# Nanobody variants against a SleB hydrolase domain

A tryptophan in a loop of the cell wall hydrolase SleB domain-containing protein was the landmark of this site, its broad indole ring offering a surface for both aliphatic and charged side chains. The binder was a nanobody (VHH), numbered here sequentially along its chain, as is the target.

Target sequence: MLIQGAILCLAMNIYHEARGEPVKGQIAVGTVTMNRANWDVKEICPVVYAPKQFSWTSLHKHPHRHPPQHDKSWQRAQRLAQWIVEGKLADVTKGATFFHAHSARPAWRHAFQRTVVIGNHVFYASR

Starting nanobody: DVQLQASGGGSVQAGGSLRLSCVASQNMSDIKIVGWYRQVPGSQRERVALIRVGFTDYAGSVEGRFTISRDNAKNSIYLQMNNLKPEDSAVYYCRALRSSDYWGQGTQVTVSS

The two are predicted to dock like this:
Amino acid sequence: MLIQGAILCLAMNIYHEARGEPVKGQIAVGTVTMNRANWDVKEICPVVYAPKQFSWTSLHKHPHRHPPQHDKSWQRAQRLAQWIVEGKLADVTKGATFFHAHSARPAWRHAFQRTVVIGNHVFYASR
Amino acid sequence: DVQLQASGGGSVQAGGSLRLSCVASQNMSDIKIVGWYRQVPGSQRERVALIRVGFTDYAGSVEGRFTISRDNAKNSIYLQMNNLKPEDSAVYYCRALRSSDYWGQGTQVTVSS
């Protein structure tokens, strides 16, 4: 069973994309990741590490190296990832598959439907 | 260990209907994520329909034609498939996710034009 490895991939994405956000925002980023993976456990790691999907994966020298175990943000990311994968948390993003920081103006945002703003992130679903 | 037994597949002409059933070996009322996926040989499996807490997802290609449901009293998950098209032909797998990811053995659906 690959579920624990998939949980760690999801936690990596939460950590790098949202560790400074409120908990609801961290749940939202994790849920977007699951929505892109079609809630298929086998697809979580591929979605996180696919080229050009999440910029932190190309910007970090060692994108697969886990944060230190004593990092409280990493501990929280892992706990949230587990709850999200187990389906214990509601989808606060209304099915979103994209997001950007509030300060960013990515060109793609015009092609999608805005669903919610949580913390510093704006979330979007496919039309 | 949860075992899922899928059934209800078969051959049908385009425009027809089928109802898939999936029976769990254990009580499934605490399982929050259940769904149906399908796979054509040589392709990645595709989410067809998924029940999550407060949210039911459908693939765009089946929305309005397929309905997922669950009956916890019968430990069962269903997929009602109406207005079937040849592109719906696939092996359909039911799925339940708790602490582990459980999949049924699959049931073949074949839609002839």
């Amino acid at each position: 069973m690959l579920i624990q490895g998939a949980i760690l991939c999801l936690a990596m994405n939460i950590y790098h994309e949202a560790r400074g956000e409120p908990v609801k925002g961290q749940i939202a980023v994790g849920t977007v990741t699951m929505n892109r993976a079609n809630w298929d456990v086998k697809e979580i790691c591929p979605v996180v590490y696919a080229p050009k999907q999440f910029s932190w994966t190309s910007l970090h020298k060692h994108p697969h190296r886990h944060p230190p175990q004593h990092d409280k943000s990493w501990q929280r990311a892992q706990r949230l990832a587990q709850w999200i994968v187990e389906g214990k948390l509601a989808d606060v993003t209304k099915g979103a598959t994209f997001f950007h920081a509030h300060s960013a103006r990515p060109a793609w945002r015009h092609a999608f439907q805005r669903t919610v703003v949580i913390g510093n992130h704006v979330f979007y679903a496919s039309r | 260990d949860v075992q899922l037994q899928a059934s209800g597949g078969g051959s049908v002409q385009a425009g027809g209907s089928l109802r898939l059933s999936c029976v769990a070996s254990q009580n499934m009322s605490d399982i929050k994520i259940v769904g149906w996926y399908r796979q054509v040989p040589g392709s990645q499996r595709e989410r067809v329909a998924l029940i999550r807490v407060g949210f039911t997802d459908y693939a765009g290609s089946v929305e309005g034609r397929f309905t997922i449901s669950r009956d916890n009293a019968k430990n069962s998950i269903y997929l009602q498939m109406n207005n079937l098209k040849p592109e719906d032909s696939a092996v359909y797998y039911c799925r339940a996710l708790r602490s582990s990811d459980y999949w049924g053995q699959g049931t073949q659906v074949t839609v002839s034009s």

All structures and outcomes were computed rather than measured, with each effect judged by comparing predicted interfaces.

In the starting model, the binder's I33, L50 and R52 surrounded that tryptophan, the target's W39. Binder residues Y37 and R95 hydrogen-bonded to the backbone of target N38 and W39, respectively, while CDR3 lay against target V41 and V85. Each variant was built on the working design, the best one so far, and compared with it.

## 1. Positions 52 and 97

R52->T/L97->V ranked far lower than the starting design. In CDR2, R52 had lain against target W39, hydrogen-bonded to N35 and formed a salt bridge with D91. In CDR3, L97 had covered target V41 and V85. The variant could not be placed reliably on the target. Both replacements are shorter, so lost reach was a plausible cause, though neither could be blamed alone.

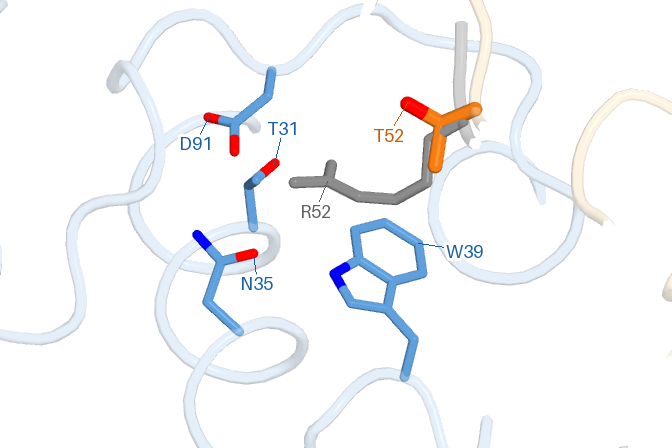
R52->T near target N35, W39 and D91, with the variant laid onto the earlier pose, the old side chain gray, the new one orange and target residues blue. In every panel, a dashed line is a polar contact in that particular model; the text follows the consensus of the predictions, so the two can differ.

## 2. Positions 55 and 97

The calculation strongly disfavored F55->I/L97->R. The CDR2 ring of F55 had rested against target K94 and G95, and isoleucine offers no comparable flat face. Arginine brought a charge to a position that had faced two target valines. Either could have hurt, and no dependable binding arrangement emerged to distinguish them.

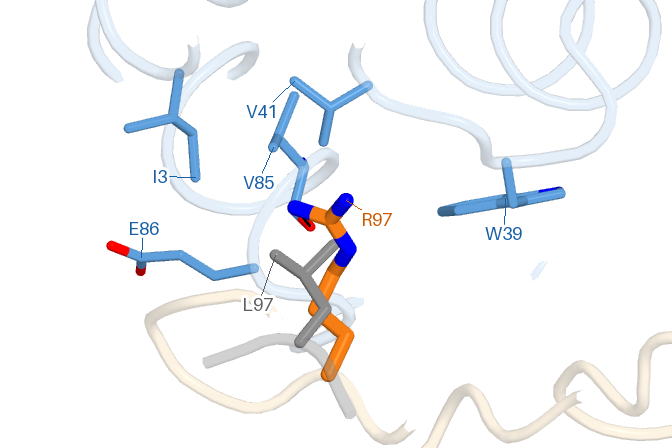
L97->R among target I3, W39, V41, V85 and E86.

## 3. Position 55

F55->V came out behind in the prediction. Where phenylalanine had met target K94 and G95, valine only grazed D91. The binder's I33 picked up a contact with target E86, but that evidently did not compensate. This single change suggested that a small branched side chain covered the edge of the site less well than the ring.

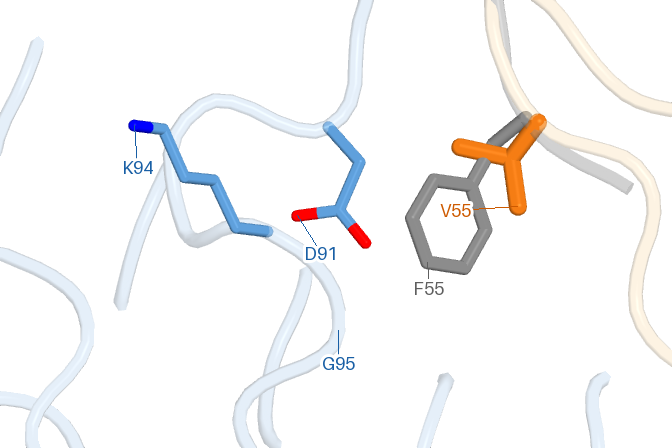
F55->V beside target D91, K94 and G95.

## 4. Positions 52 and 99

R52->I/S99->R was a large predicted loss, and the complex became uncertain. Isoleucine kept some hydrophobic bulk but could not reproduce the polar bonds from R52 to target N35 and D91. In CDR3, S99 had only brushed target I3, and its replacement was much larger and charged. Their separate effects remained unknown.

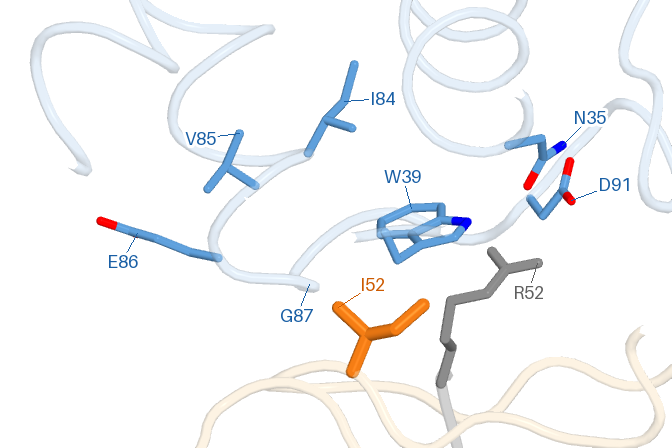
R52->I with target N35, W39, G87 and D91 among the surrounding residues.

## 5. Positions 52 and 98

R52->E/R98->Y was predicted to be very harmful. Glutamate reversed the charge that had paired with target D91, which would be expected to turn attraction into repulsion. R98 in CDR3 had made only glancing contact with target I3 and E86. That made position 52 the likelier culprit, but the variant gave no trustworthy pose in which to check.

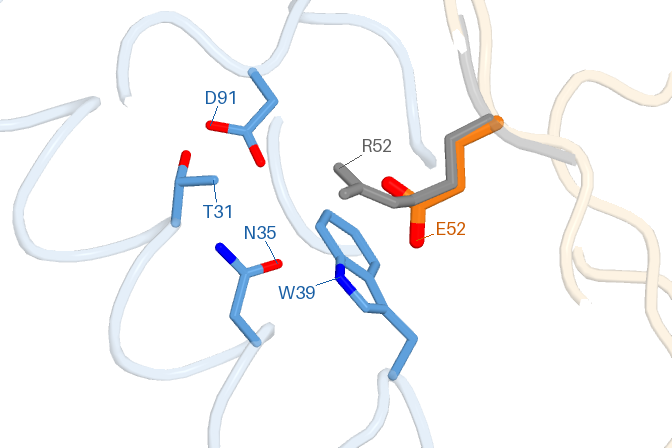
R52->E near target N35, W39 and D91, with the variant laid onto the earlier pose.

## 6. Positions 52 and 97

R52->N/L97->I fell far behind, again without a convincing placement. Asparagine can form hydrogen bonds, but lacks the length and charge with which arginine had spanned target W39 and D91. Isoleucine branches closer to the backbone than leucine and may have fitted target V41 and V85 differently. Retaining polarity at one position and hydrophobicity at the other was not enough.

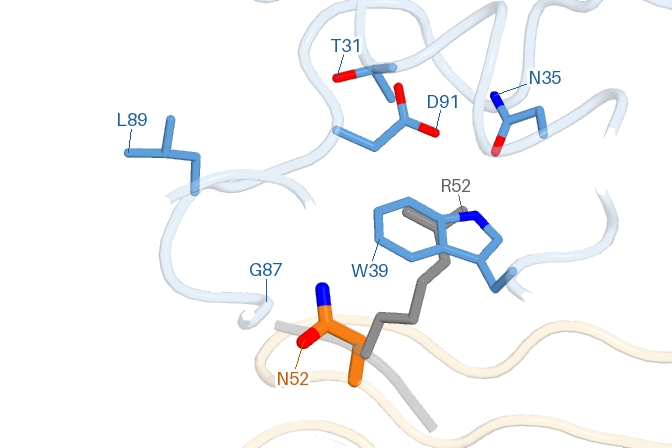
R52->N near target N35, W39 and D91, with the variant laid onto the earlier pose.

## 7. Position 97

On its own, L97->F ranked far lower. Leucine's contacts with target V41 and V85 gave way to an unresolved interface. Since phenylalanine is also hydrophobic, shape probably mattered: a rigid ring may have been hard to accommodate against these helical residues.

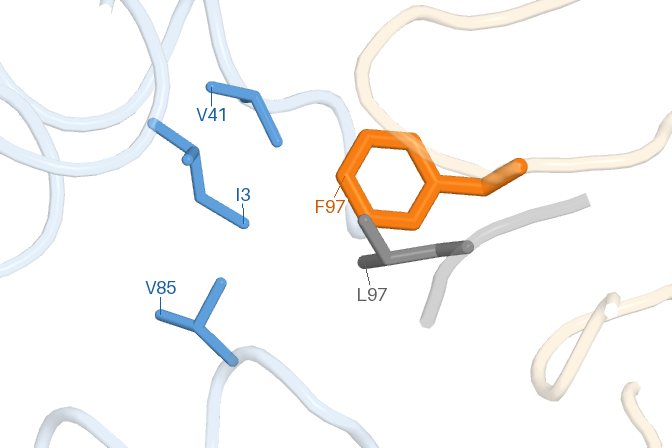
L97->F beside target I3, V41 and V85.

## 8. Position 101

D101->V was strongly disfavored by the calculation. This CDR3 aspartate had sat against target V41, so a nonpolar replacement might have seemed a natural match, yet the binder no longer had a well-defined position. The starting contact did not explain this. Aspartate may have helped to shape the loop.

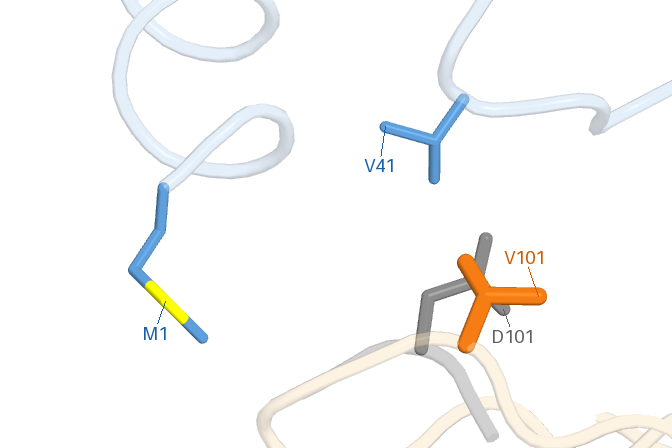
D101->V near target M1 and V41.

## 9. Positions 98 and 101

A large predicted loss followed R98->M/D101->M. Flexible, neutral side chains replaced both the arginine that skimmed target I3 and E86 and the aspartate beside target V41. No new contacts could be assigned with confidence. The result agreed with a need for aspartate at 101, without isolating it.

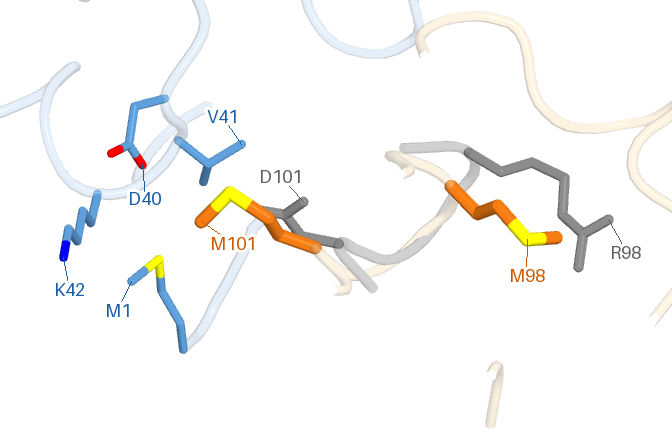
D101->M/R98->M, with target M1, D40, V41 and K42 drawn.

## 10. Position 97

L97->S came out far behind, leaving the starting sequence as the working design. Small, polar serine could hardly replace leucine's cover of target V41 and V85, and the model found no reliable way to seat the binder. Together with the phenylalanine result, this suggested that the position needed nonpolar bulk of a suitable shape.

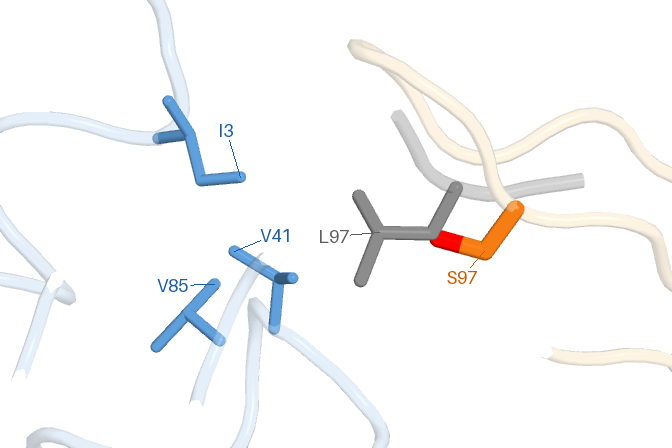
L97->S beside target I3, V41 and V85.

## 11. Position 53

V53->A ranked higher and became the working design. Valine in CDR2 had pressed against target A90, whereas alanine only lightly met G87 and K88. The binder's R52 gave up its hydrogen bond to target N35 and its packing against D91, and bonded to the backbone of G87. In CDR1, K32 moved from target G87 to E86, which I33 also reached. The smaller side chain probably helped by letting its neighbors settle differently.

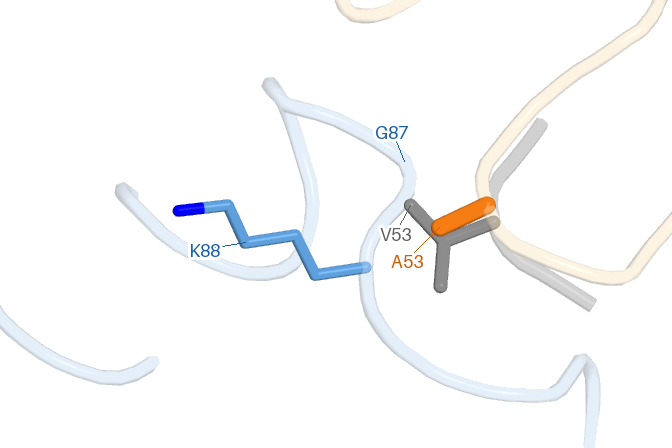
V53->A near target G87 and K88, with the old binder laid onto the new pose.

## 12. Positions 33 and 97

The prediction favored I33->L/L97->M, and both changes were carried forward. Leucine at 33 kept the same target partners, W39, E86 and G87. L97 had by now been resting against target I3, and methionine extended that contact to V85 and E86. Its unbranched, flexible chain may have fitted where the ring had not, although the pairing left the credit undivided.

Elsewhere, the binder's K32 traded target E86 for K88. R52 exchanged its backbone bonds to target G87 and L89 for a salt bridge with D91.

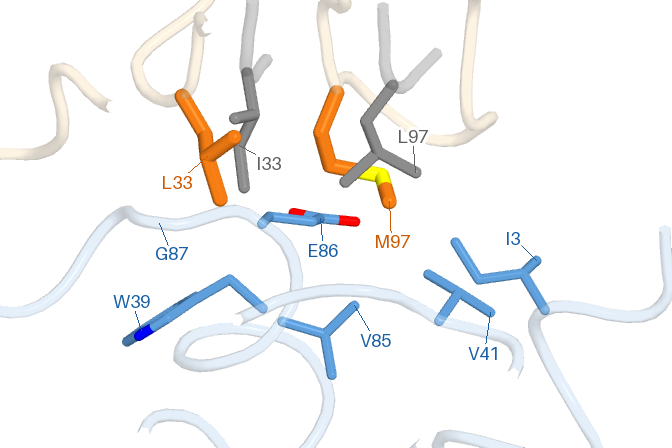
I33->L/L97->M with target I3, W39, V41, V85, E86 and G87.

## 13. Positions 95 and 98

R95->K/R98->Y was a predicted gain and entered the working design. Lysine preserved the CDR3 hydrogen bond to the backbone of target W39, while tyrosine brushed target I3 in place of arginine's faint contact with E86.

These local differences explained little, but the whole pose shifted. Binder R47 came against target W39, K32 returned to E86, and R52 regained the G87 backbone. Binder R45 lost its salt bridge with target D40, and L33 left G87. The tyrosine had also been present in variant 5, so it was at least tolerable in this new setting.

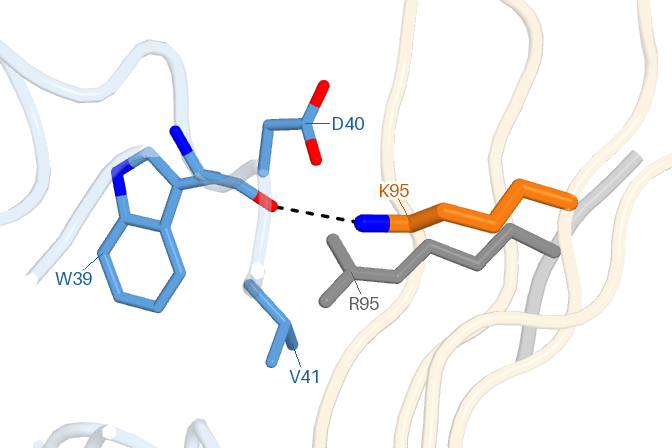
R95->K beside target W39, D40 and V41.

## 14. Positions 32 and 55

K32->H/F55->Y ranked lower than the working design. Lysine had formed a salt bridge with target E86, whereas the shorter, mostly neutral histidine lay against K88. Phenylalanine had covered target L89 and A90, but tyrosine scarcely reached D91.

Binder R52 recovered its salt bridge with target D91, and A53 gained a backbone bond to G87. These apparently did not offset the losses, which included the bonds from R52 to the target's G87 and L89 backbone and from S99 to I3.

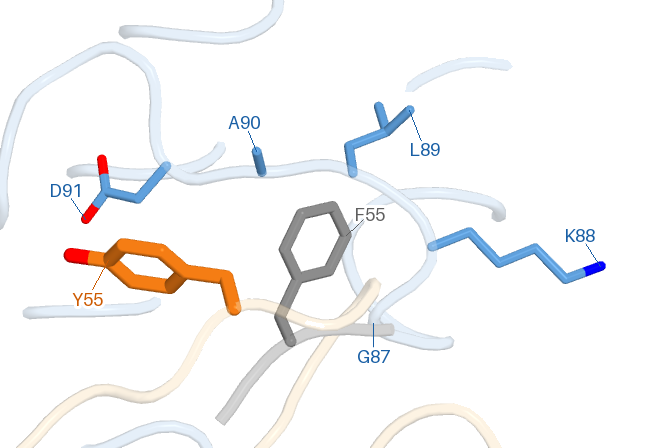
F55->Y along the target loop from G87 to D91.

## 15. Positions 53 and 100

The calculation put A53->Y/S100->W far behind. Both larger residues touched more of the target: tyrosine added G87 to alanine's contact with K88, and tryptophan in CDR3 spread from serine's partner L2 to M1, V41 and K42. However, the backbone hydrogen bond between binder S99 and target I3 disappeared. The extra bulk may have displaced the loops, but neither ring was tested alone.

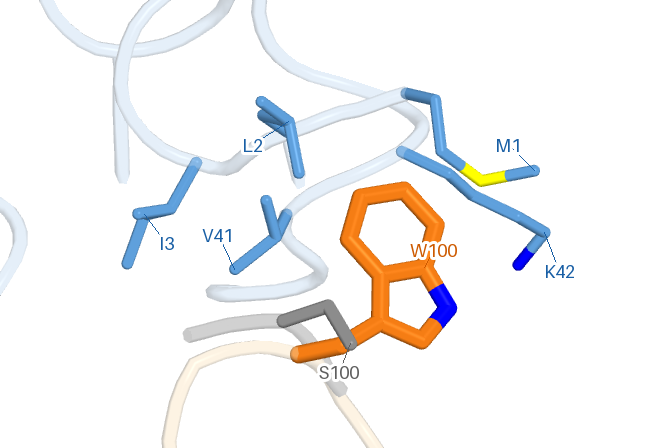
S100->W among target M1, L2, I3, V41 and K42.

## 16. Positions 32 and 101

K32->R/D101->T was predicted to be severely harmful, with no credible pose. Arginine retained the charge that K32 had presented to target E86. Threonine replaced an aspartate that lay against target V41 and hydrogen-bonded to its backbone. Any relief from removing a negative charge near target D40 did not rescue the pair. Given variant 8, position 101 was the stronger suspect.

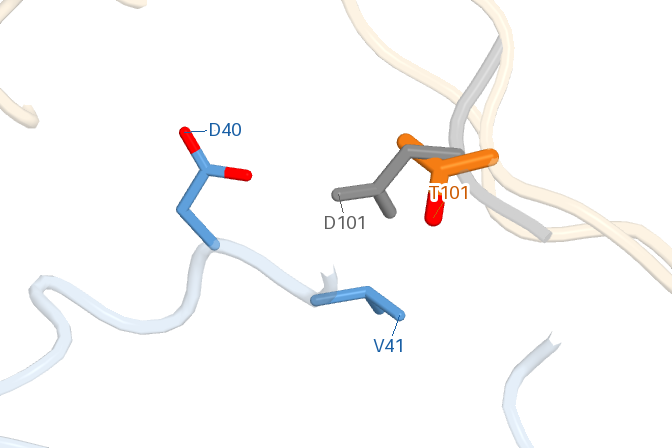
D101->T near target D40 and V41, with the variant laid onto the earlier pose.

## The final design

Variant 13 was the best overall, carrying I33->L/V53->A/R95->K/L97->M/R98->Y. It ranked far higher than the start, and its interface was predicted with confidence.

Final nanobody: DVQLQASGGGSVQAGGSLRLSCVASQNMSDIKLVGWYRQVPGSQRERVALIRAGFTDYAGSVEGRFTISRDNAKNSIYLQMNNLKPEDSAVYYCKAMYSSDYWGQGTQVTVSS

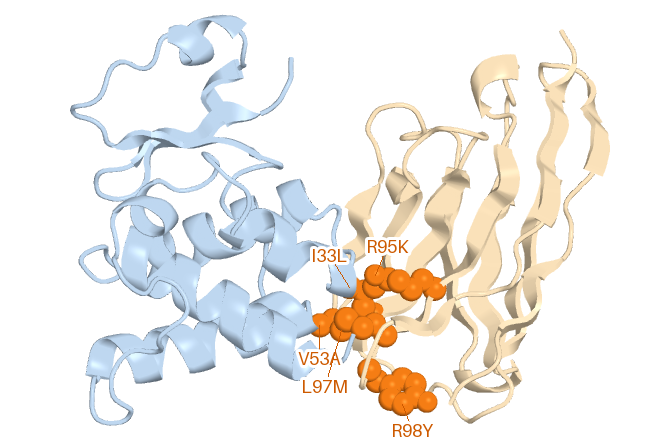
The whole final complex, with the target pale blue, the binder pale orange and side chains that differ from the start as orange spheres.

## What this target wants

The predictions favored enclosing target W39 with the binder's L33, R47, L50 and R52, while Y37 and K95 hydrogen-bonded to its backbone. At 52, they pointed to a long, positive side chain able to bond with the target's G87 to D91 loop, although arginine was never replaced alone. Beside it, they preferred a small residue at 53 and phenylalanine at 55, against target L89 and A90. Lysine at 32 complemented target E86.

In CDR3, the favored design placed a flexible, nonpolar methionine at 97 against target I3 and V41. It kept serines at 99 and 100, with the backbone of S99 bonded to target I3, and aspartate at 101 beside target V41.

The calculations argued against phenylalanine or serine at 97, valine at 55 or 101, and large rings at 53 and 100 together. Added bulk could enlarge the contact and still lower the ranking, while trimming one side chain was enough for a predicted gain.